# A nanobody on the strands of a DUF4873 protein

An isoleucine sits on a strand at the center of this site, offering a binder both a greasy side chain to lean on and a backbone to hydrogen-bond with. It belongs to a DUF4873 domain-containing protein from Nocardiaceae, and the sequence here may be just one domain. Every structure and outcome below was computed, and none was measured in an assay.

The target: MTDFTDEHDEPTGYRGPAHVTVGQHPAVIVDVELSGNFEPISGRFVWRGRVRELTHALGGGVDVSAGTELAVATPDGSGVARVSGTDLWGSHMVDGVTRPPFPMRDDLENTDGLL

The starting nanobody, numbered sequentially rather than by an antibody scheme: QVQLQESGGGLVQAGGSLRLSCAASGGTSSILSMGWFRQAPGKEREFVAASFWFGGKTYYADSVRGRFTISRDNAKNTVYLEMNSLKPEDTAVYYCAANSRVAHRVDDPGSYDFWGQGTQVTVSS

Folding the sequences together gives this model.
Amino acid sequence: MTDFTDEHDEPTGYRGPAHVTVGQHPAVIVDVELSGNFEPISGRFVWRGRVRELTHALGGGVDVSAGTELAVATPDGSGVARVSGTDLWGSHMVDGVTRPPFPMRDDLENTDGLL
Amino acid sequence: QVQLQESGGGLVQAGGSLRLSCAASGGTSSILSMGWFRQAPGKEREFVAASFWFGGKTYYADSVRGRFTISRDNAKNTVYLEMNSLKPEDTAVYYCAANSRVAHRVDDPGSYDFWGQGTQVTVSS
Repeated sequence: MTDFTDEHDEPTGYRGPAHVTVGQHPAVIVDVELSGNFEPISGRFVWRGRVRELTHALGGGVDVSAGTELAVATPDGSGVARVSGTDLWGSHMVDGVTRPPFPMRDDLENTDGLL
Repeated sequence: QVQLQESGGGLVQAGGSLRLSCAASGGTSSILSMGWFRQAPGKEREFVAASFWFGGKTYYADSVRGRFTISRDNAKNTVYLEMNSLKPEDTAVYYCAANSRVAHRVDDPGSYDFWGQGTQVTVSS
């Protein structure tokens, strides 16, 4: 079963630096790890990920708890995610709210724009 | 090492316009964002505008929003600040800055690793 997971079902995503904004606070530059897949049943692209060192970048006194929305901008686009929690290393886990801040696989291959 | 060179400063009447340029050279592939800061005599250096280096996202201080526009020419490794509707309180030395590290605020001068020498903008009433 191992052959098809690396080559066929690879998730679309983005790993690297991003600009992240929390509410009215100044934007910060942090590393993110984002991925997603198209869900046929719901008819939606579903994405999620992790935002690293967000508390450190924002400094003290900024509450980034579950339910907080983050504006995320990458080289490939922007989107909004909602914090679902933190991992053991303090990275914020997020679930996508809008379209992702990265191209979906089908978008990259369809340059004619008639979808 | 990244090197930054500003140009385009000068004397202008209130209500006028100027365009500042900042050319980057050396190690520029490591830049994550570039920005403009300014410092008037006797005041602390303050944030003006920043651009995410590889994308269209831009950020402005409230005092300049709607009057100033930051833009970028990736082929020339150059960032611009178009300043319109200038006021005497915009008089300052304007500095270009570049950031190459994560975990920083875009409006904090301490987040920026590389700085230009500055260009004077003087707005007369």

That isoleucine is the target's Ile29. At the start, the binder's CDR3 loop ran alongside it, with Ala103 and His104 making backbone hydrogen bonds to Ile29, and Val106 doing the same with the target's Ala27. CDR1 leaned on the target's Pro17 and Ile29, while CDR2 covered His19 and the stretch from Ala73 to Pro75. Each round made a swap in the baseline, the best design so far. The residue swapped is always the binder's, and its contacts are the target's.

## CDR1 and CDR3 along the central strand

Round 1 tried L32V in CDR1, where leucine rested against Pro17 and Ile29. In a word, the prediction was worse, and the starting design remained the baseline. The variant had no reliable placement on the target. Valine is shorter and branches closer to the backbone, so it may have struggled to reach both partners.

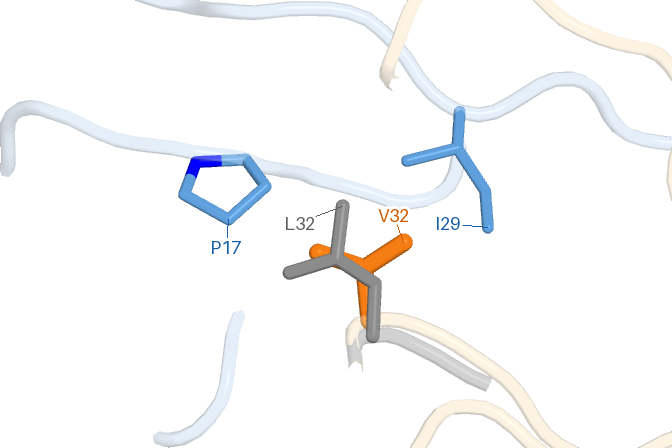
L32V near the target's Pro17 and Ile29, with the old side chain in gray, the new one in orange and target residues in blue. Each close-up shows one of several predicted models, with close polar atoms joined by dashes; the text follows the consensus of the predictions, so the two can differ.

Next door, S33A replaced a serine that only grazed His19 and Ile29. The mutant's predicted binding was preserved, which left the baseline in place. Alanine still brushed Ile29, suggesting that the serine's hydroxyl contributed little.

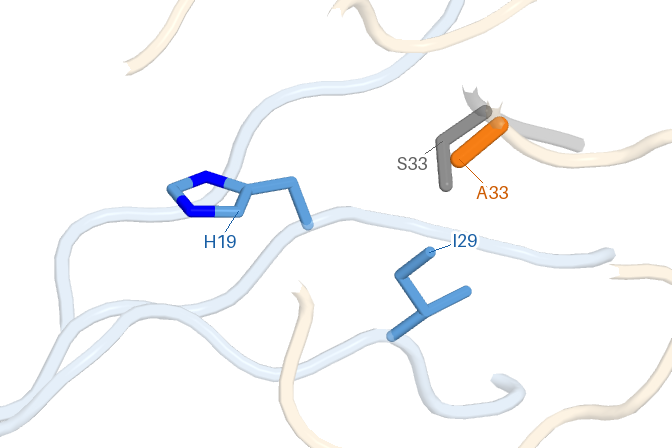
S33A with the target's His19 and Ile29.

R105V moved to CDR3, where arginine lay against Pro26 and Val28. On this prediction, the swap would make binding weaker, and it was dropped. No convincing pose emerged. Arginine has a long, flexible stem and a charged, hydrogen-bonding tip, and valine may have missed either.

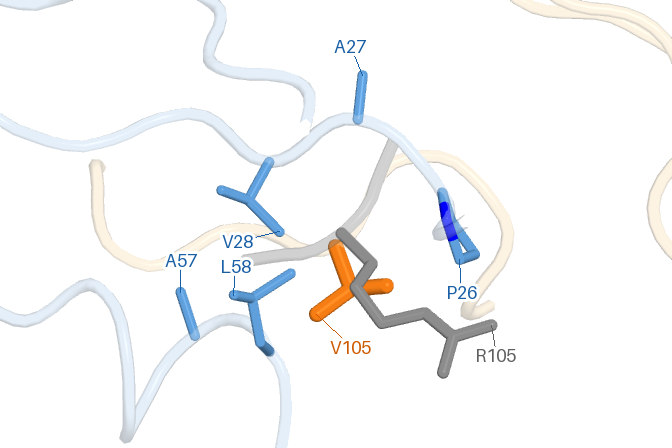
R105V with the target's Pro26, Val28, Ala57 and Leu58.

Round 4's change was N99R, at a CDR3 asparagine in glancing contact with Ile29. The expected effect was a far looser hold, so asparagine stayed. With the bound position left uncertain, I can only guess that a long, charged side chain crowded the base of the loop.

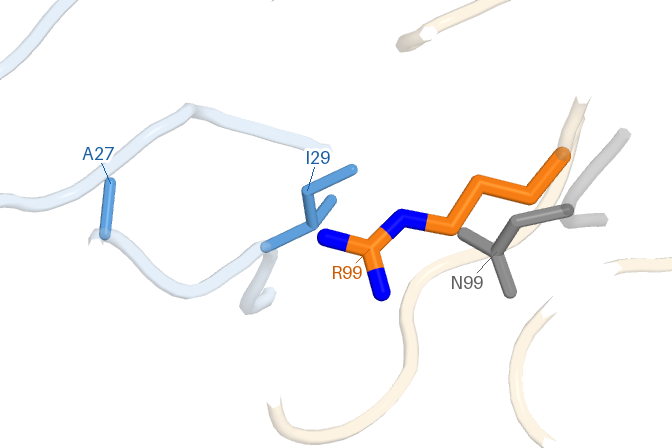
N99R with the target's Ala27 and Ile29.

## The CDR2 aromatics and the loops beside them

F52Y added a hydroxyl to a CDR2 phenylalanine that sat against His19, Ala73, Thr74 and Pro75. Assuming the binder acquired it, the complex was predicted to be less stable, and the swap went no further. There was no trustworthy pose to inspect, so the contacts don't explain why such a small addition hurt.

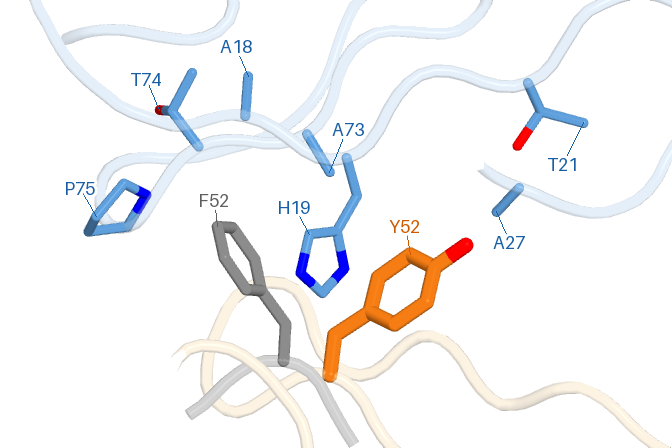
F52Y with the target's His19, Ala73, Thr74 and Pro75.

F54L took the ring from another CDR2 phenylalanine, whose partner was Pro75. The computed summary was a neutral change, and the baseline stood. Leucine kept the Pro75 contact, while the binder's Val102 picked up Pro17. An aromatic ring seemed unnecessary here.

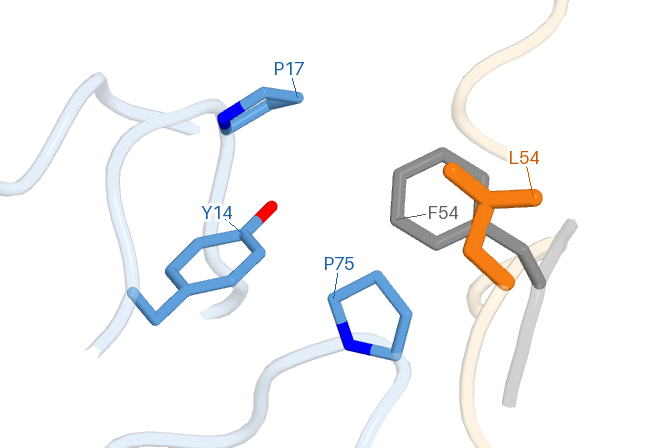
F54L with the target's Tyr14, Pro17 and Pro75.

In CDR3, V102W put a large ring system in place of a valine nestled against Ile29, Val30 and Asp31. If I had to sum up the prediction, it'd be far worse, and valine stayed. The variant found no dependable pose. So close to the target's strand, tryptophan's bulk could have pushed the neighboring backbone hydrogen bonds apart.

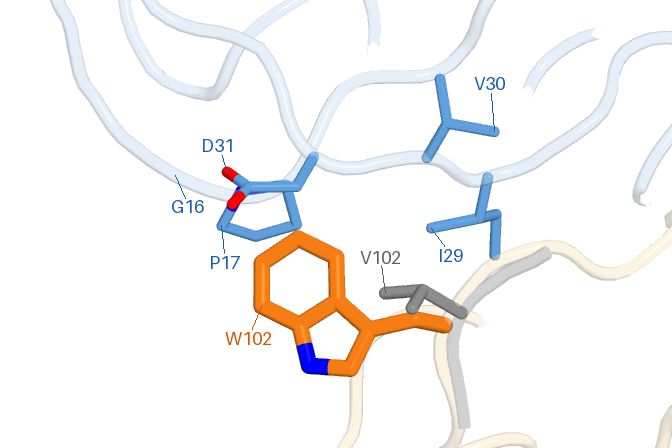
V102W with the target's Pro17, Ile29, Val30 and Asp31.

F54I returned to the phenylalanine on Pro75. Modelled binding was preserved in this mutant, and the baseline didn't move. Isoleucine also met Pro75, so the position appeared indifferent to where the side chain branched.

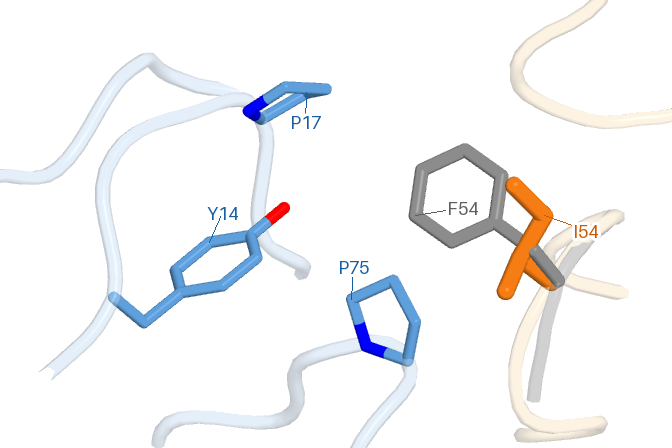
F54I with the target's Tyr14, Pro17 and Pro75.

## Around the target's prolines

R105N offered a short, neutral amide in place of the arginine on Pro26 and Val28. On this prediction, binding would be much weaker, and the swap was discarded. The binder's placement became unclear. Polarity without arginine's reach or charge was apparently not enough.

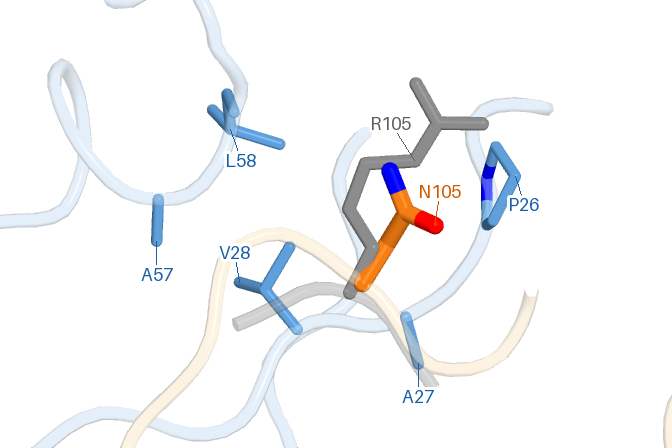
R105N with the target's Pro26, Val28, Ala57 and Leu58.

Round 10's change was F54S, which cut the ring on Pro75 down to a small polar group. The predicted hold was neither tighter nor looser, so the baseline kept phenylalanine. Serine made no consistent contact with the target, although the binder's Val106 gained His19. Together with leucine and isoleucine, this suggested that position 54 carried little of the load.

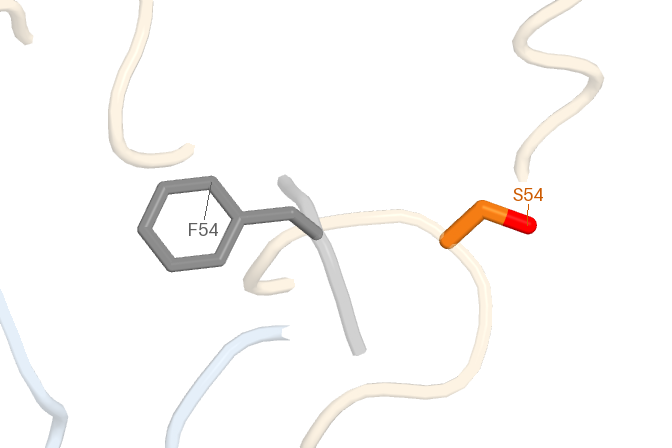
F54S, with the old binder laid onto the new pose and no target residue close enough to draw.

S33P revisited the CDR1 serine that skimmed His19 and Ile29. With this swap, the complex was expected to be far less stable, and serine remained. No credible pose came out. Since alanine was tolerated, the likely trouble was proline's ring, which restricts the backbone and removes its hydrogen-bond donor.

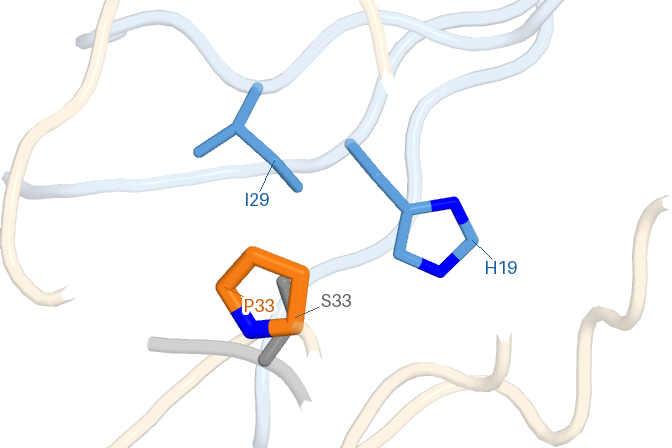
S33P with the target's His19 and Ile29.

R105L placed leucine where arginine met Pro26 and Val28. In summary, it was a large predicted setback and was not kept. The variant lacked a well-defined pose. Leucine would seem a natural match for such nonpolar partners, which hinted that arginine supplied more than greasy contact.

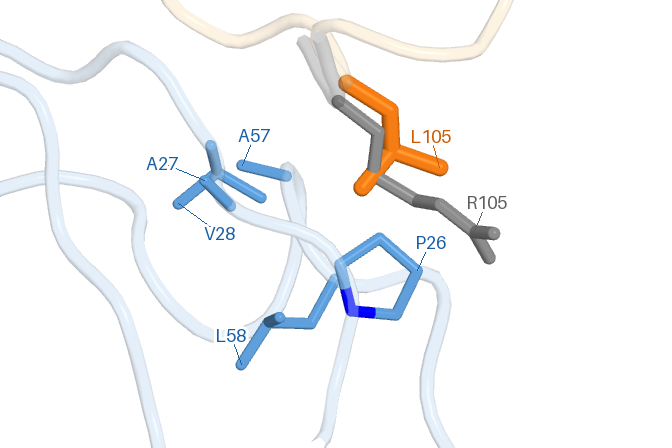
R105L with the target's Pro26, Val28, Ala57 and Leu58.

R105Y gave that same spot by Pro26 and Val28 an aromatic ring with a polar tip. My short verdict on the prediction would be far worse, leaving the baseline unchanged. Again the pose was uncertain. Tyrosine has length, but it is stiff and uncharged, and either trait might have counted against it.

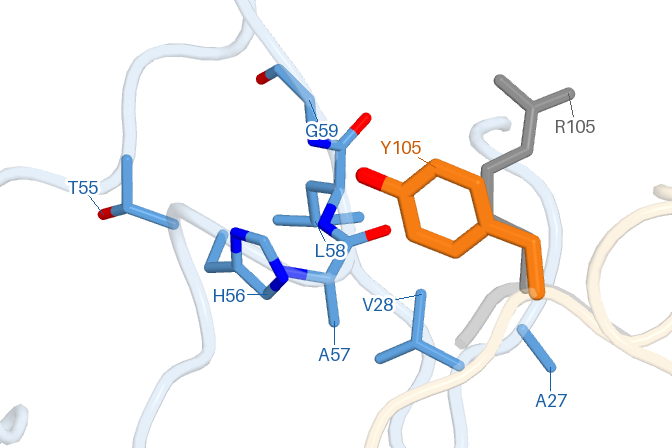
R105Y, laid onto the earlier design's pose, with the target's Val28, His56, Ala57 and Leu58.

## The strand pairing and the patch by His19

H104V altered a CDR3 histidine that held Ile29 through a backbone hydrogen bond. The mutant's predicted binding was enhanced, and it became the new baseline. Valine kept that bond, while the binder's Tyr59 gained Pro26 and its Val102 gained Pro17. Valine branches right next to the backbone and favors extended strands, so it may have steadied CDR3 in the shape needed to pair with the target.

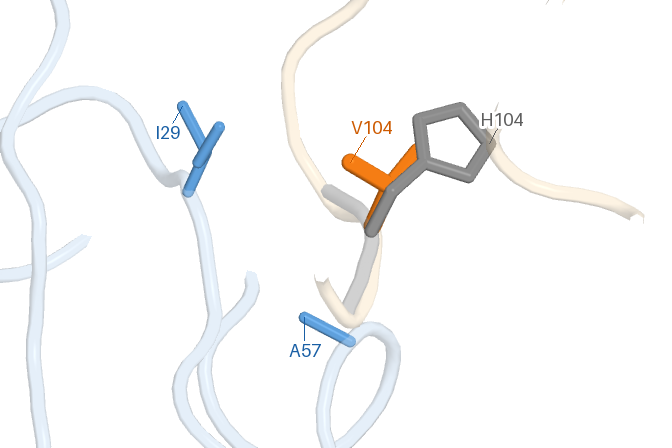
H104V with the target's Ile29 and Ala57.

In this baseline, the binder's Phe52 lay against Ala18, His19 and Ile29, and F52D replaced it with a short acid. On this prediction, binding would be about the same, so the swap was not carried forward. Aspartate touched only His19. Elsewhere in the binder, Tyr59 traded Pro26 for His19, Lys57 lost His19 and Val104 settled against Ile29. Those shifts may have offset the missing ring, though they don't explain why aspartate was tolerated when tyrosine, in the earlier baseline, was not.

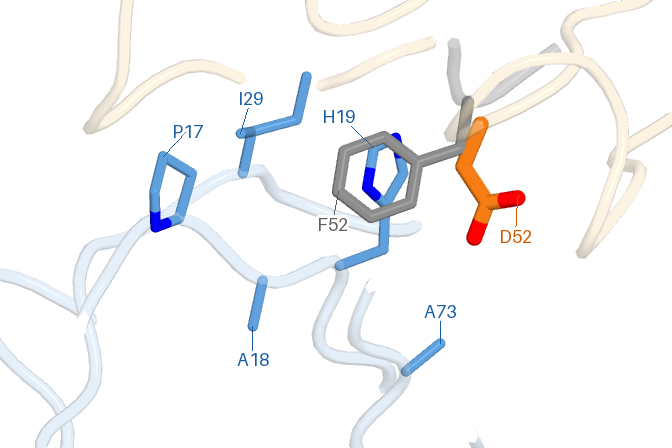
F52D with the target's Ala18, His19, Ile29 and Ala73.

Round 16's change was F52W, enlarging the same ring on Ala18, His19 and Ile29. The computed hold was much tighter, and this design, carrying H104V+F52W, took over as the baseline. Tryptophan kept those partners, extended to Ala73 and Thr74, and hydrogen-bonded to the backbone of Thr74. The binder's Val104 also came to rest on Ile29. The likely advantage was a broad ring that spanned neighboring strands and held its NH where the target could accept a hydrogen bond. Tyrosine can donate one too, but from a different position.

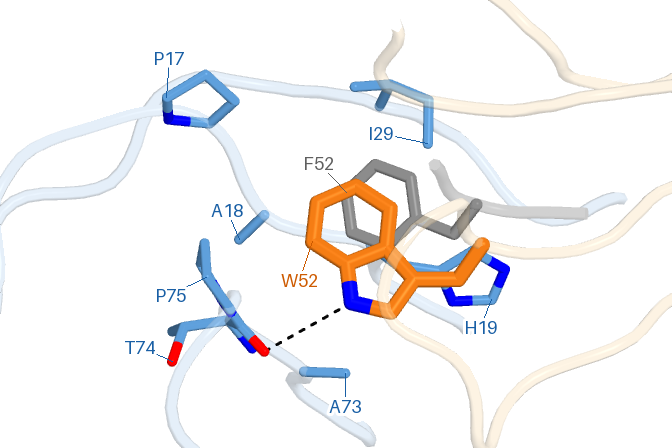
F52W with the target's Ala18, His19, Ile29, Ala73 and Thr74.

## CDR3 and the nearby helix

By now the binder's Arg105 lay against Pro26 and the helix residues Ala57 and Leu58, with a hydrogen bond to the Leu58 backbone. R105H exchanged it for histidine. Assuming that swap, the modelled complex would be far less stable, so arginine stayed. The variant had no reliable pose. Histidine is shorter and usually neutral, and like the other replacements it probably could not match arginine's blend of reach, flexibility and charge.

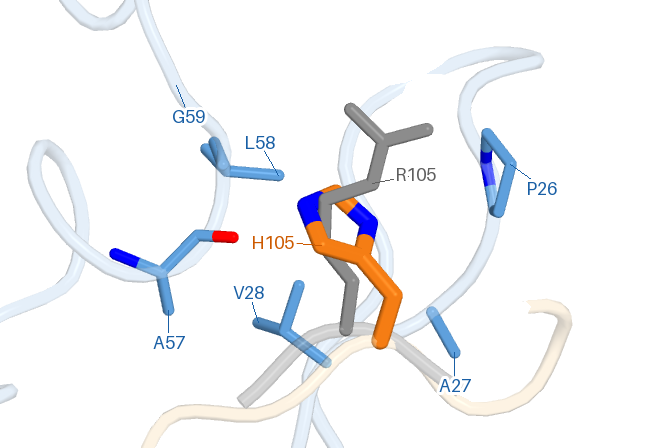
R105H with the target's Pro26, Ala57 and Leu58.

R101S shortened a different CDR3 arginine, one that merely brushed Ile29. The predicted summary was a neutral change, and the baseline held. Serine made the same faint contact, so neither length nor charge seemed to matter much here.

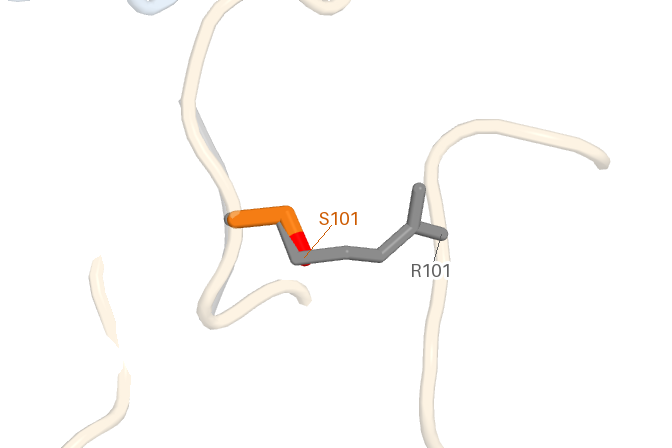
R101S, with no target residue close enough to draw.

V104W replaced the valine that both leaned on Ile29 and hydrogen-bonded to its backbone. Summed up briefly, the prediction was far worse, and valine was retained. The backbone bond survived and the binder's Trp52 gained Pro17, but position 104 stopped resting on Ile29 and the binder's Arg105 lost Ala57. With histidine also trailing valine, a compact, branched side chain seemed to fit here better than a ring.

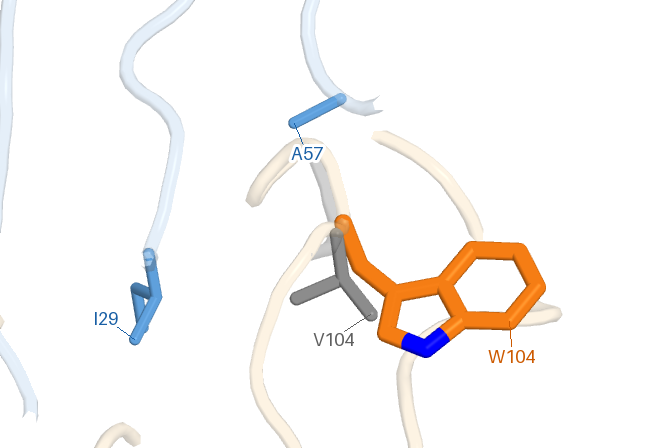
V104W with the target's Ile29 and Ala57.

## The whole interface

The best design was H104V+F52W, which was predicted to bind far better than the starting nanobody and had a confidently modelled interface.

Its sequence: QVQLQESGGGLVQAGGSLRLSCAASGGTSSILSMGWFRQAPGKEREFVAASWWFGGKTYYADSVRGRFTISRDNAKNTVYLEMNSLKPEDTAVYYCAANSRVAVRVDDPGSYDFWGQGTQVTVSS

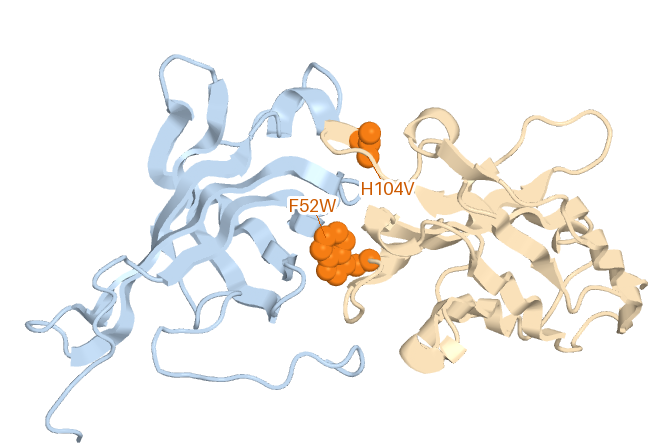
The final complex, with the target in pale blue, the binder in pale orange and the side chains that differ from the start as orange spheres.

The predictions favor a binder whose CDR3 pairs with the target's strand, using the backbones of positions 103 and 104 at Ile29 and of position 106 at Ala27. Compact valines suit positions 102 and 104, and leucine at 32 covers the target's Pro17 and Ile29. On one flank, they favor tryptophan at 52, stretching across the target's His19 patch to the Thr74 backbone. On the other, they favor arginine at 105, reaching from the target's Pro26 to its helix at Leu58.

Positions 54 and 101 looked forgiving, and 33 accepted alanine. The predictions argue against tryptophan at 102 or 104, arginine at 99, proline at 33, valine at 32, tyrosine at 52 and every replacement tried for Arg105.